Our target was general odorant-binding protein 83a-like, with this sequence: MDIDGLKNMVKPMSKSCKSKTGVSDELVQGTHNGEFPRDRKLMCYFKCISVLLKIMNKQGEVNTKTVENQINILANDEVAPRLKEVAKLCYETVERNEDACEYALDLAYCTFTKDSSVYFLP

We started from a helical minibinder of 69 residues: PNPPEIFLIIIIIILIIQVIEELKEAIEKGESKKEIKKLIFIIKLLINVLEDLFDEDGFEEDLEEHHHH

The two are predicted to dock like this:
Amino acid sequence: MDIDGLKNMVKPMSKSCKSKTGVSDELVQGTHNGEFPRDRKLMCYFKCISVLLKIMNKQGEVNTKTVENQINILANDEVAPRLKEVAKLCYETVERNEDACEYALDLAYCTFTKDSSVYFLP
Amino acid sequence: PNPPEIFLIIIIIILIIQVIEELKEAIEKGESKKEIKKLIFIIKLLINVLEDLFDEDGFEEDLEEHHHH
């Protein structure tokens, strides 16, 4: 899958997580302009999606082996190296946060700032 | 489930059916094992979303008030 394919794949997860957290579309869409406010609903929206993708467990722990395997399964040969590089960089540089919602937002923000072309959350 | 969740459940079921049709076509065309594995994994993720919509205690705990000890 290219990035557009990945975006389409996560749309049902985005819809489910918007319903569960109550986050507004405006807050979610603002992230595509680099706006990542520390709104509790937005933060837990990113946790919700990360758990559904099996990137993160419910306790907020990230399994880097699982992330790498999923990227290899889902992304094409052009996108996969870029995604793996950003995922590794962000895992290594973002401070682990006891609050899984805050951690998920920080990982999403890092992904956007390092390479917005692979930020596939809708 | 909430009214928005009912519509979402229907949408996810439709998407699962669509990806199953893509998988069937990929098998008939003799697509690579990698392509078939990708489609199976997407179906598994969509089923996970559907199951999560029926799991009331999972994510509700993250919104501030109900779940602290």

Let's look at the site. The target offered a nonpolar stretch around M9, P12, M13, L52, L53 and L74, which met the binder's first two helices. Further along, the target's K20, R40 and K47 added positive charge where the binder's second helix gave way to its third. All the structures and binding effects here were computed, and nothing was measured at the bench. Each mutant was compared with the best design up to that point, which I'll call the template.

## P4R and L63V

In the binder's first helix, P4 had no lasting contact with the target; in the third, L63 rested on the target's T21 and C44. Computed binding stayed about level, and the template was kept. R4 only grazed the target's S19, and V63 lost the leucine's contacts, which suggested they were dispensable in this setting.

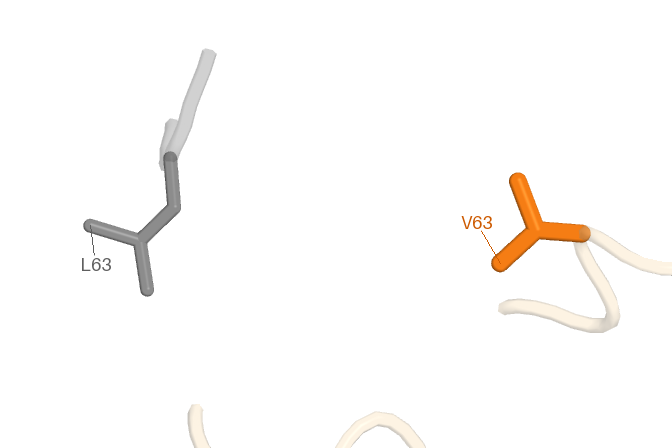
L63V, with the old binder overlaid on the new pose, shows the old side chain in gray and the new in orange, with no target residue (blue in the close-ups) near enough to draw. These views use one predicted model apiece and draw its polar contacts as dashes; some don't hold up in repeat predictions, and the text doesn't count them.

## F41L and L63F

The binder's F41, in the second helix, lay against the target's Q70, I73 and L74, while L63 met the target's T21 and C44. Swapping their side chains was predicted to diminish binding sharply. No reliable complex emerged, so either the lost ring at 41 or the added bulk at 63 could have been responsible.

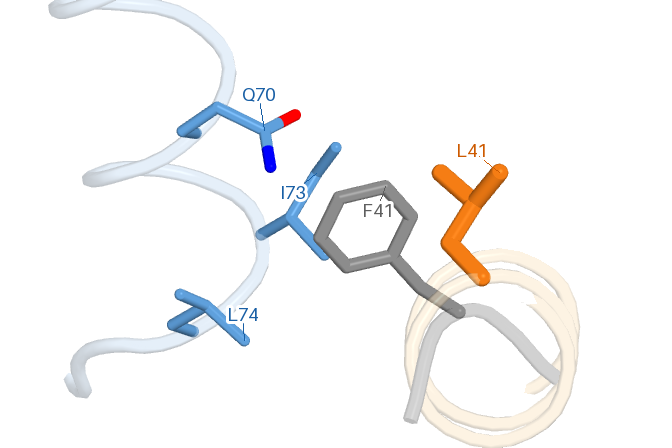
F41L is shown with the target's Q70, I73 and L74.

## L45Q and N48Q

Along the same helix, the binder's L45 touched the target's M13 and L53, and N48 touched the target's K54 and hydrogen-bonded to its L52 backbone. This mutant underperformed badly in silico and could not be placed with confidence. Perhaps a polar amide suited the greasy patch poorly, or the longer side chain at 48 overshot its partner.

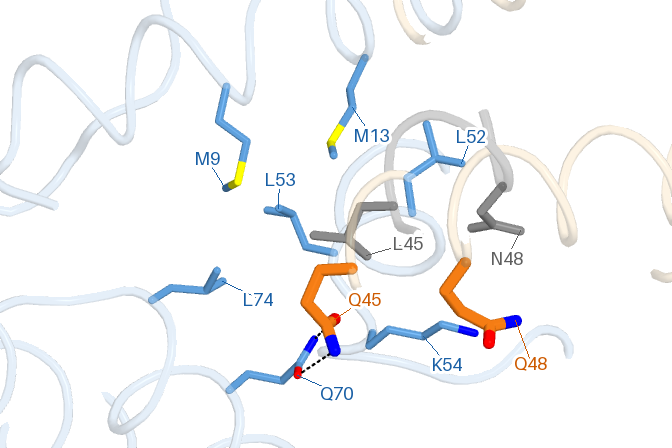
L45Q and N48Q appear among target residues including M13, L52, L53 and K54.

## D52W and D62W

Two binder aspartates became tryptophans: D52 had formed a salt bridge with the target's K20, and D62 with its K47. Predicted affinity hardly moved, and the template stayed. W52 still leaned on the target's L52, W62 found no steady partner, and the binder's E5 now paired with the target's K20. That replacement salt bridge may have offset the losses.

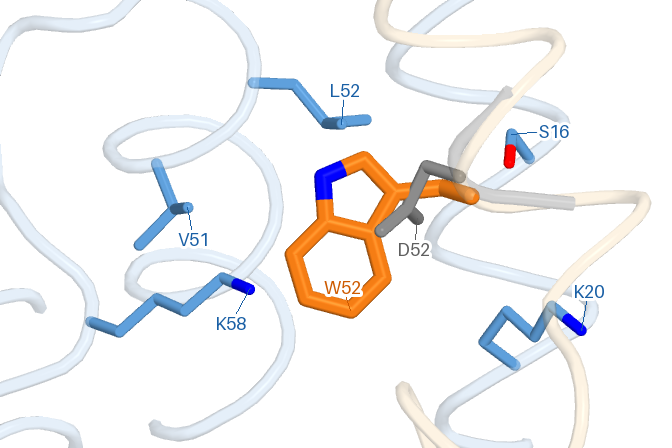
D52W is drawn with target residues including S16, K20 and L52.

## F41H and L53I

We returned to the binder's F41, on the target's Q70, I73 and L74, along with the binder's L53, which brushed the target's S16 and K20. Computed binding went down, and the docking was uncertain. A smaller, more polar ring at 41 might have covered that surface less well, although isoleucine's branching could also have disturbed the helix.

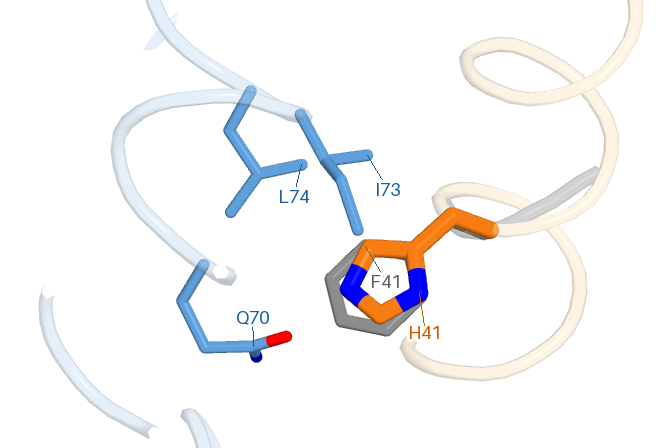
F41H appears beside the target's Q70, I73 and L74.

## D52M and F59V

The binder's D52 paired with the target's K20 and touched its L52, while F59, in the binder's third helix, lay on the target's K20 and C48. These mutations were predicted to boost binding greatly, and the mutant became the template.

M52 nestled among the target's S16, C17, K20, C48 and L52, and V59 met its K20 and T21. The binder's E5 again took over the salt bridge. Flexible, nonpolar methionine plausibly filled a hollow that aspartate could not, though V59 may have shared the credit.

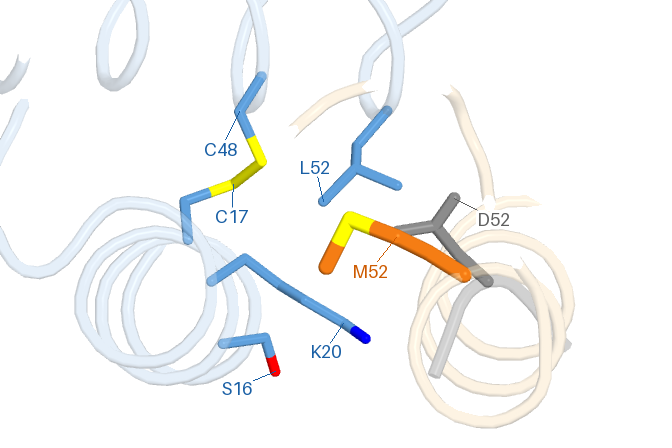
D52M is shown amid the target's S16, C17, K20, C48 and L52.

## P4E and V49T

The binder's P4 still had no regular partner, and its V49 sat against the target's M13 and L52. The pair was computed to be favorable, and both mutations were carried forward. T49 kept the valine's neighbors, and E4 just reached the target's S19. The contacts did not really explain the gain, though extra negative charge may have suited this lysine-rich surface.

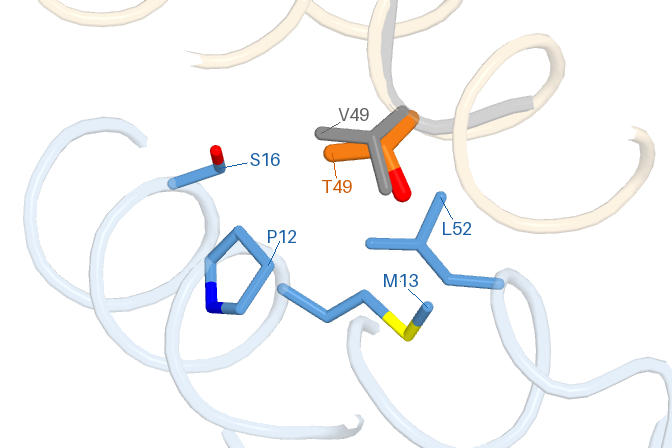
V49T is drawn with the target's P12, M13, S16 and L52.

## L45A and E56P

By now the binder's L45 contacted the target's M9, M13, L53 and K54, while E56, at the start of the binder's third helix, skimmed the target's K20. Computed binding went up, giving us a new template.

A45 made only faint contact, but P56 settled onto the target's K20. The binder's K34 also traded its salt bridge with the target's D77 for a hydrogen bond to the N72 backbone. Proline often suits the first turn of a helix and may have steadied this one, but its effect was not isolated.

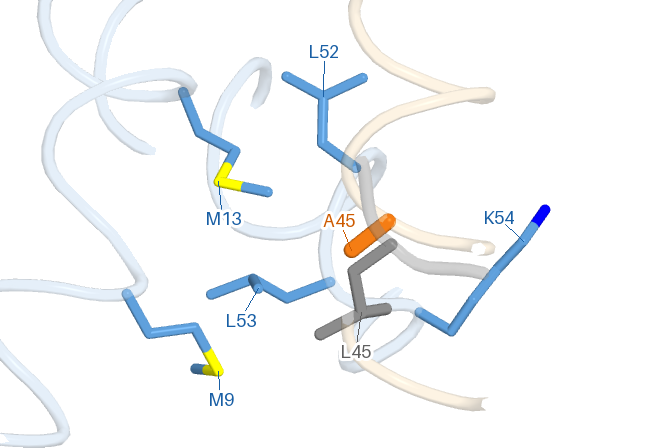
L45A appears with the target's M9, M13, L52, L53 and K54.

## E5R and D62R

The binder's E5 hydrogen-bonded to the target's S19 and paired with its K20; D62 paired with the target's K47 and also contacted its R40, C44 and C101. Reversing both charges was expected to reduce affinity severely, and no trustworthy pose was found. Repulsion between the arginines and the target's lysines seemed a likely cause.

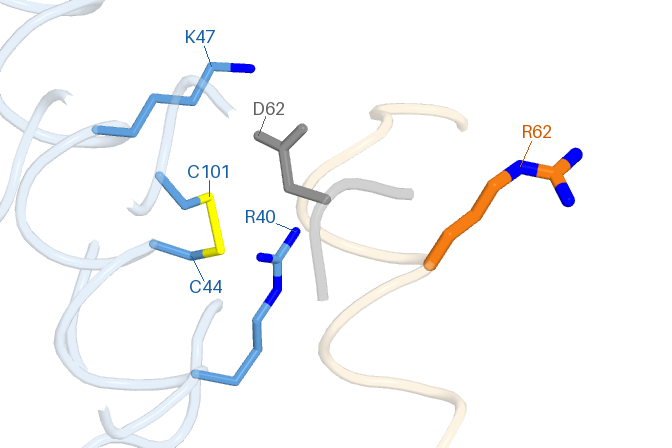
D62R is overlaid on the template's pose, with the target's R40, C44, K47 and C101.

## T49N and D62W

The binder's T49 touched the target's L52, and D62 held its salt bridge to the target's K47. Computed binding fell steeply, leaving no dependable structure. Because D62W had been tolerated in an earlier pairing, suspicion fell on N49, which lacked the methyl group that valine and threonine could offer a leucine. The template had changed since then, however.

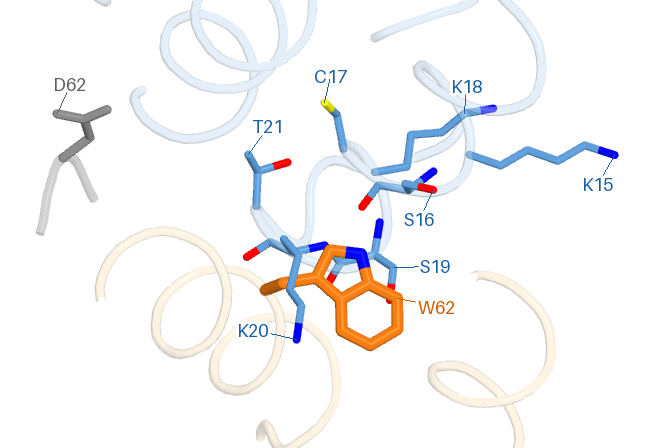
D62W is superimposed on the template's pose, with target residues K15 through T21.

## L15R and L63R

Two binder leucines became arginines: L15 had rested on the target's P12, and L63 on its T21, K41 and C44. The result was computed to be strongly unfavorable, with the binder's position unresolved. Long cationic side chains were probably poor substitutes at nonpolar contacts on an already positive surface.

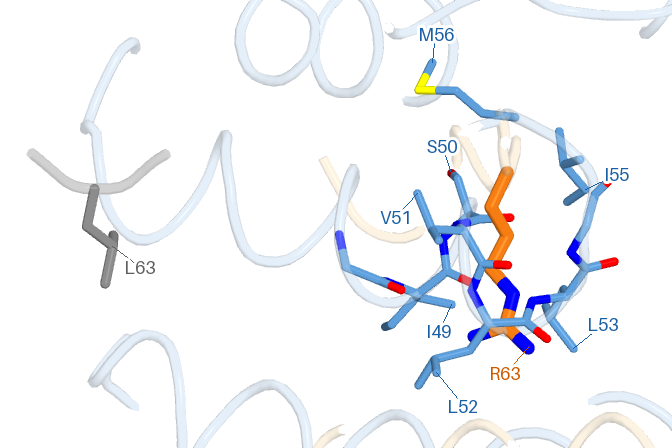
L63R is laid onto the template's pose, with target residues C48 through M56.

## A45W and L53Y

The binder's A45 lightly brushed the target's M13, L52 and L53, and the binder's own L53 lay on the target's S16 and K20. In silico, this mutant underperformed by a wide margin.

Yet W45 reached the target's M9, M13, L53 and L74 and hydrogen-bonded to its Q70, while Y53 hydrogen-bonded to the target's S16. Meanwhile, the binder's E5 lost its hold on the target's S19. The big rings may have gained local contacts at the expense of the overall fit.

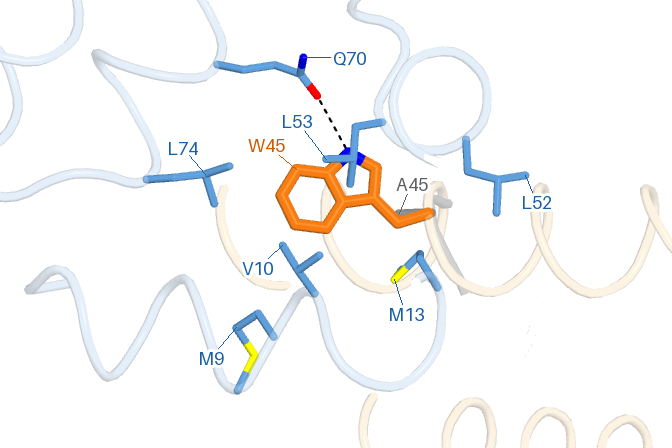
A45W is shown among target residues including M9, M13, L53, Q70 and L74.

## F41D and N48H

In this template, the binder's F41 covered the target's M9, L53, Q70 and L74, and N48 bonded to the target's L52 backbone. The mutations were predicted to diminish binding drastically, and no convincing arrangement remained. Burying a carboxylate among nonpolar side chains would have been costly, and histidine may not have reproduced the hydrogen bond.

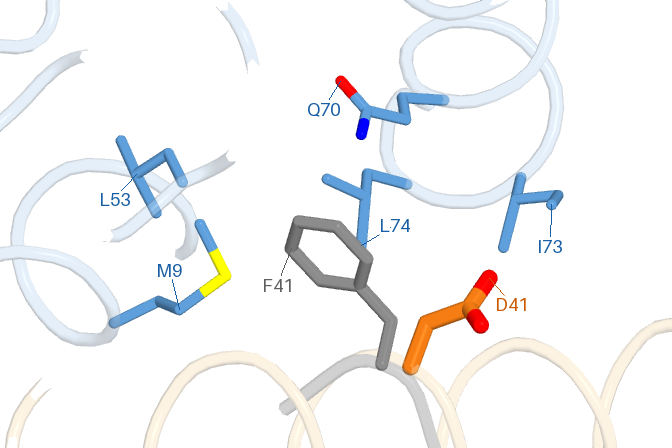
F41D is overlaid on the template's pose beside the target's M9, L53, Q70, I73 and L74.

## T49N and L63I

The binder's T49, on the target's L52, was now changed together with L63, on the target's T21, K41 and C44. Computed binding dropped a long way, without a credible pose. Since L63I was conservative and valine had once been tolerated there, asparagine at 49 again looked the likelier cause.

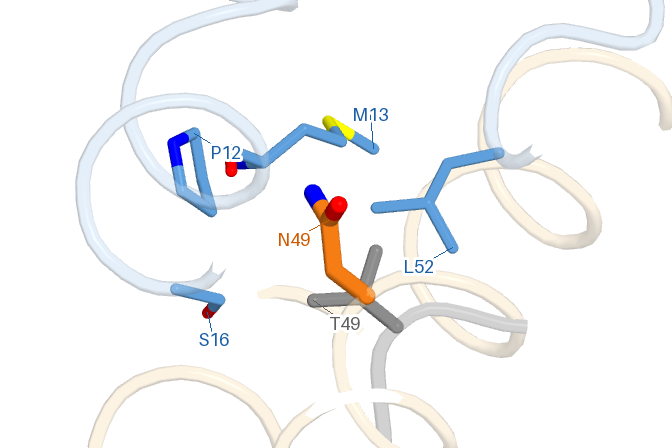
T49N is placed on the template's pose with the target's P12, M13, S16 and L52.

## A45I and G58A

The binder's A45 scarcely met the target's M13, L52 and L53, and G58, in the binder's third helix, had no stable contact. This pair was computed to be roughly neutral and was not adopted. I45 engaged the target's M9, M13 and L53, and A58 its K20, but the binder's F41 let go of the target's M9 and L53. Positions 41 and 45 may simply have been sharing the same surface.

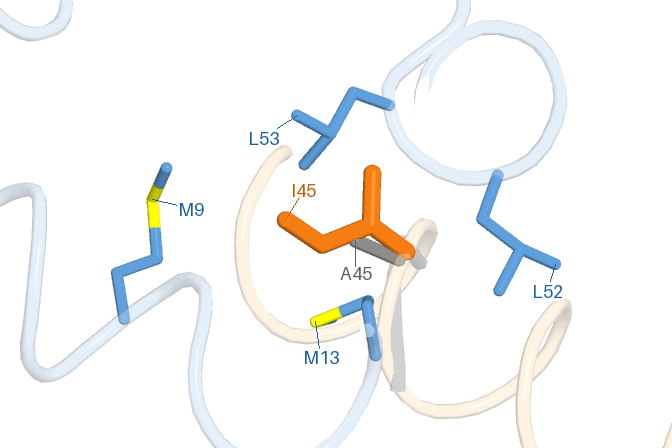
A45I appears with the target's M9, M13, L52 and L53.

## L53G and L63E

The binder's L53 leaned on the target's S16 and K20, and L63 on the target's T21, K41 and C44. Replacing them was expected to reduce affinity greatly. Neither new residue held a steady contact, and the binder shifted, reaching the target's N57 and K58 while its own E5 left the target's S19. Losing both leucines, with glycine perhaps loosening the helix, could have unseated it.

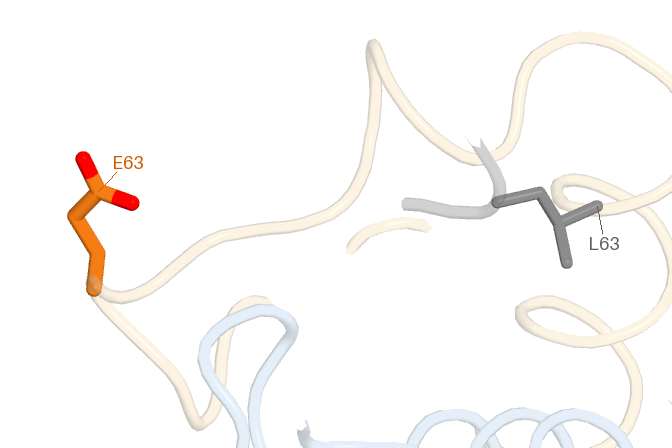
L63E is shown with the old binder overlaid on the new pose and no target residue near enough to draw.

## L46K and M52F

In the binder's second helix, L46 touched the target's P12 and M13, and M52 sat among the target's S16, C17, K20, C48 and L52. The mutant underperformed in silico. F52 kept the methionine's neighbors, whereas K46 only grazed the target's M9 and P12, and the binder's L15, F41 and I42 lost nonpolar contacts. That pattern pointed toward the lysine, without clearing the phenylalanine.

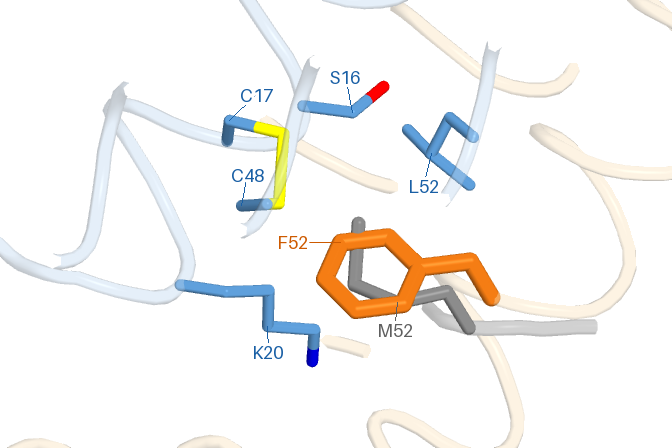
M52F is drawn amid the target's S16, C17, K20, C48 and L52.

## L15V and L53P

The binder's L15 lay on the target's P12, while the binder's L53 touched the target's S16 and made a backbone hydrogen bond with its K20. Computed binding went down dramatically, and the complex could not be modelled reliably. Proline may have distorted the second helix, and valine may have been too short to reach its partner.

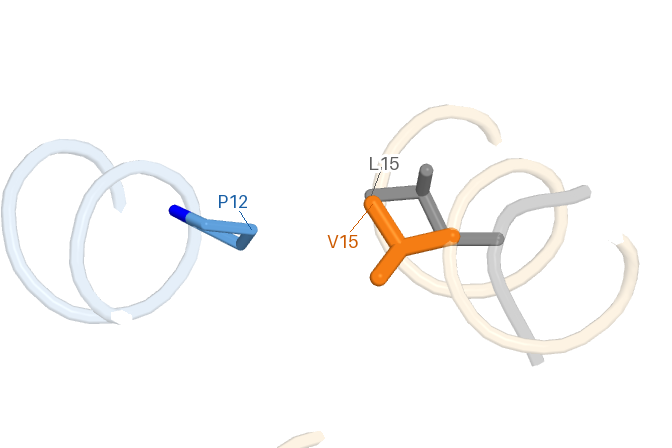
L15V is superimposed on the template's pose beside the target's P12.

## The resulting design

The best design overall carried P4E, L45A, V49T, D52M, E56P and F59V. It far outperformed the starting binder in silico, with a confidently predicted interface.

Here was its sequence: PNPEEIFLIIIIIILIIQVIEELKEAIEKGESKKEIKKLIFIIKALINTLEMLFDPDGVEEDLEEHHHH

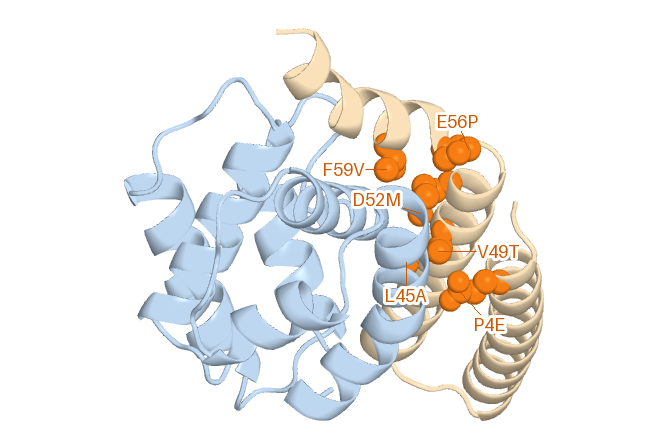
The whole final complex shows the target in pale blue and the binder in pale orange, with side chains that differ from the start as orange spheres.

So what did this target want? The mutations came in pairs, so each position's role remained an inference. The predictions favored nonpolar cover for the target's M9, P12, M13 and L74, supplied by the binder's L15, I42, L46 and aromatic F41. They favored methionine at binder position 52, reaching the target's C17 and C48, with leucine beside it at 53, threonine or valine at 49, and asparagine at 48 for its hydrogen bond. Alanine or isoleucine served at 45.

Around the target's K20, the predictions favored the binder's acidic E5 with compact P56 and V59. The binder's D62 and L63 extended the interface, although their contacts had seemed dispensable early on. The things to avoid, by these predictions, were positive charges facing the target's lysines, charged or strongly polar groups on its nonpolar patch, large rings at binder positions 45 and 53 together, and helix breakers at 53.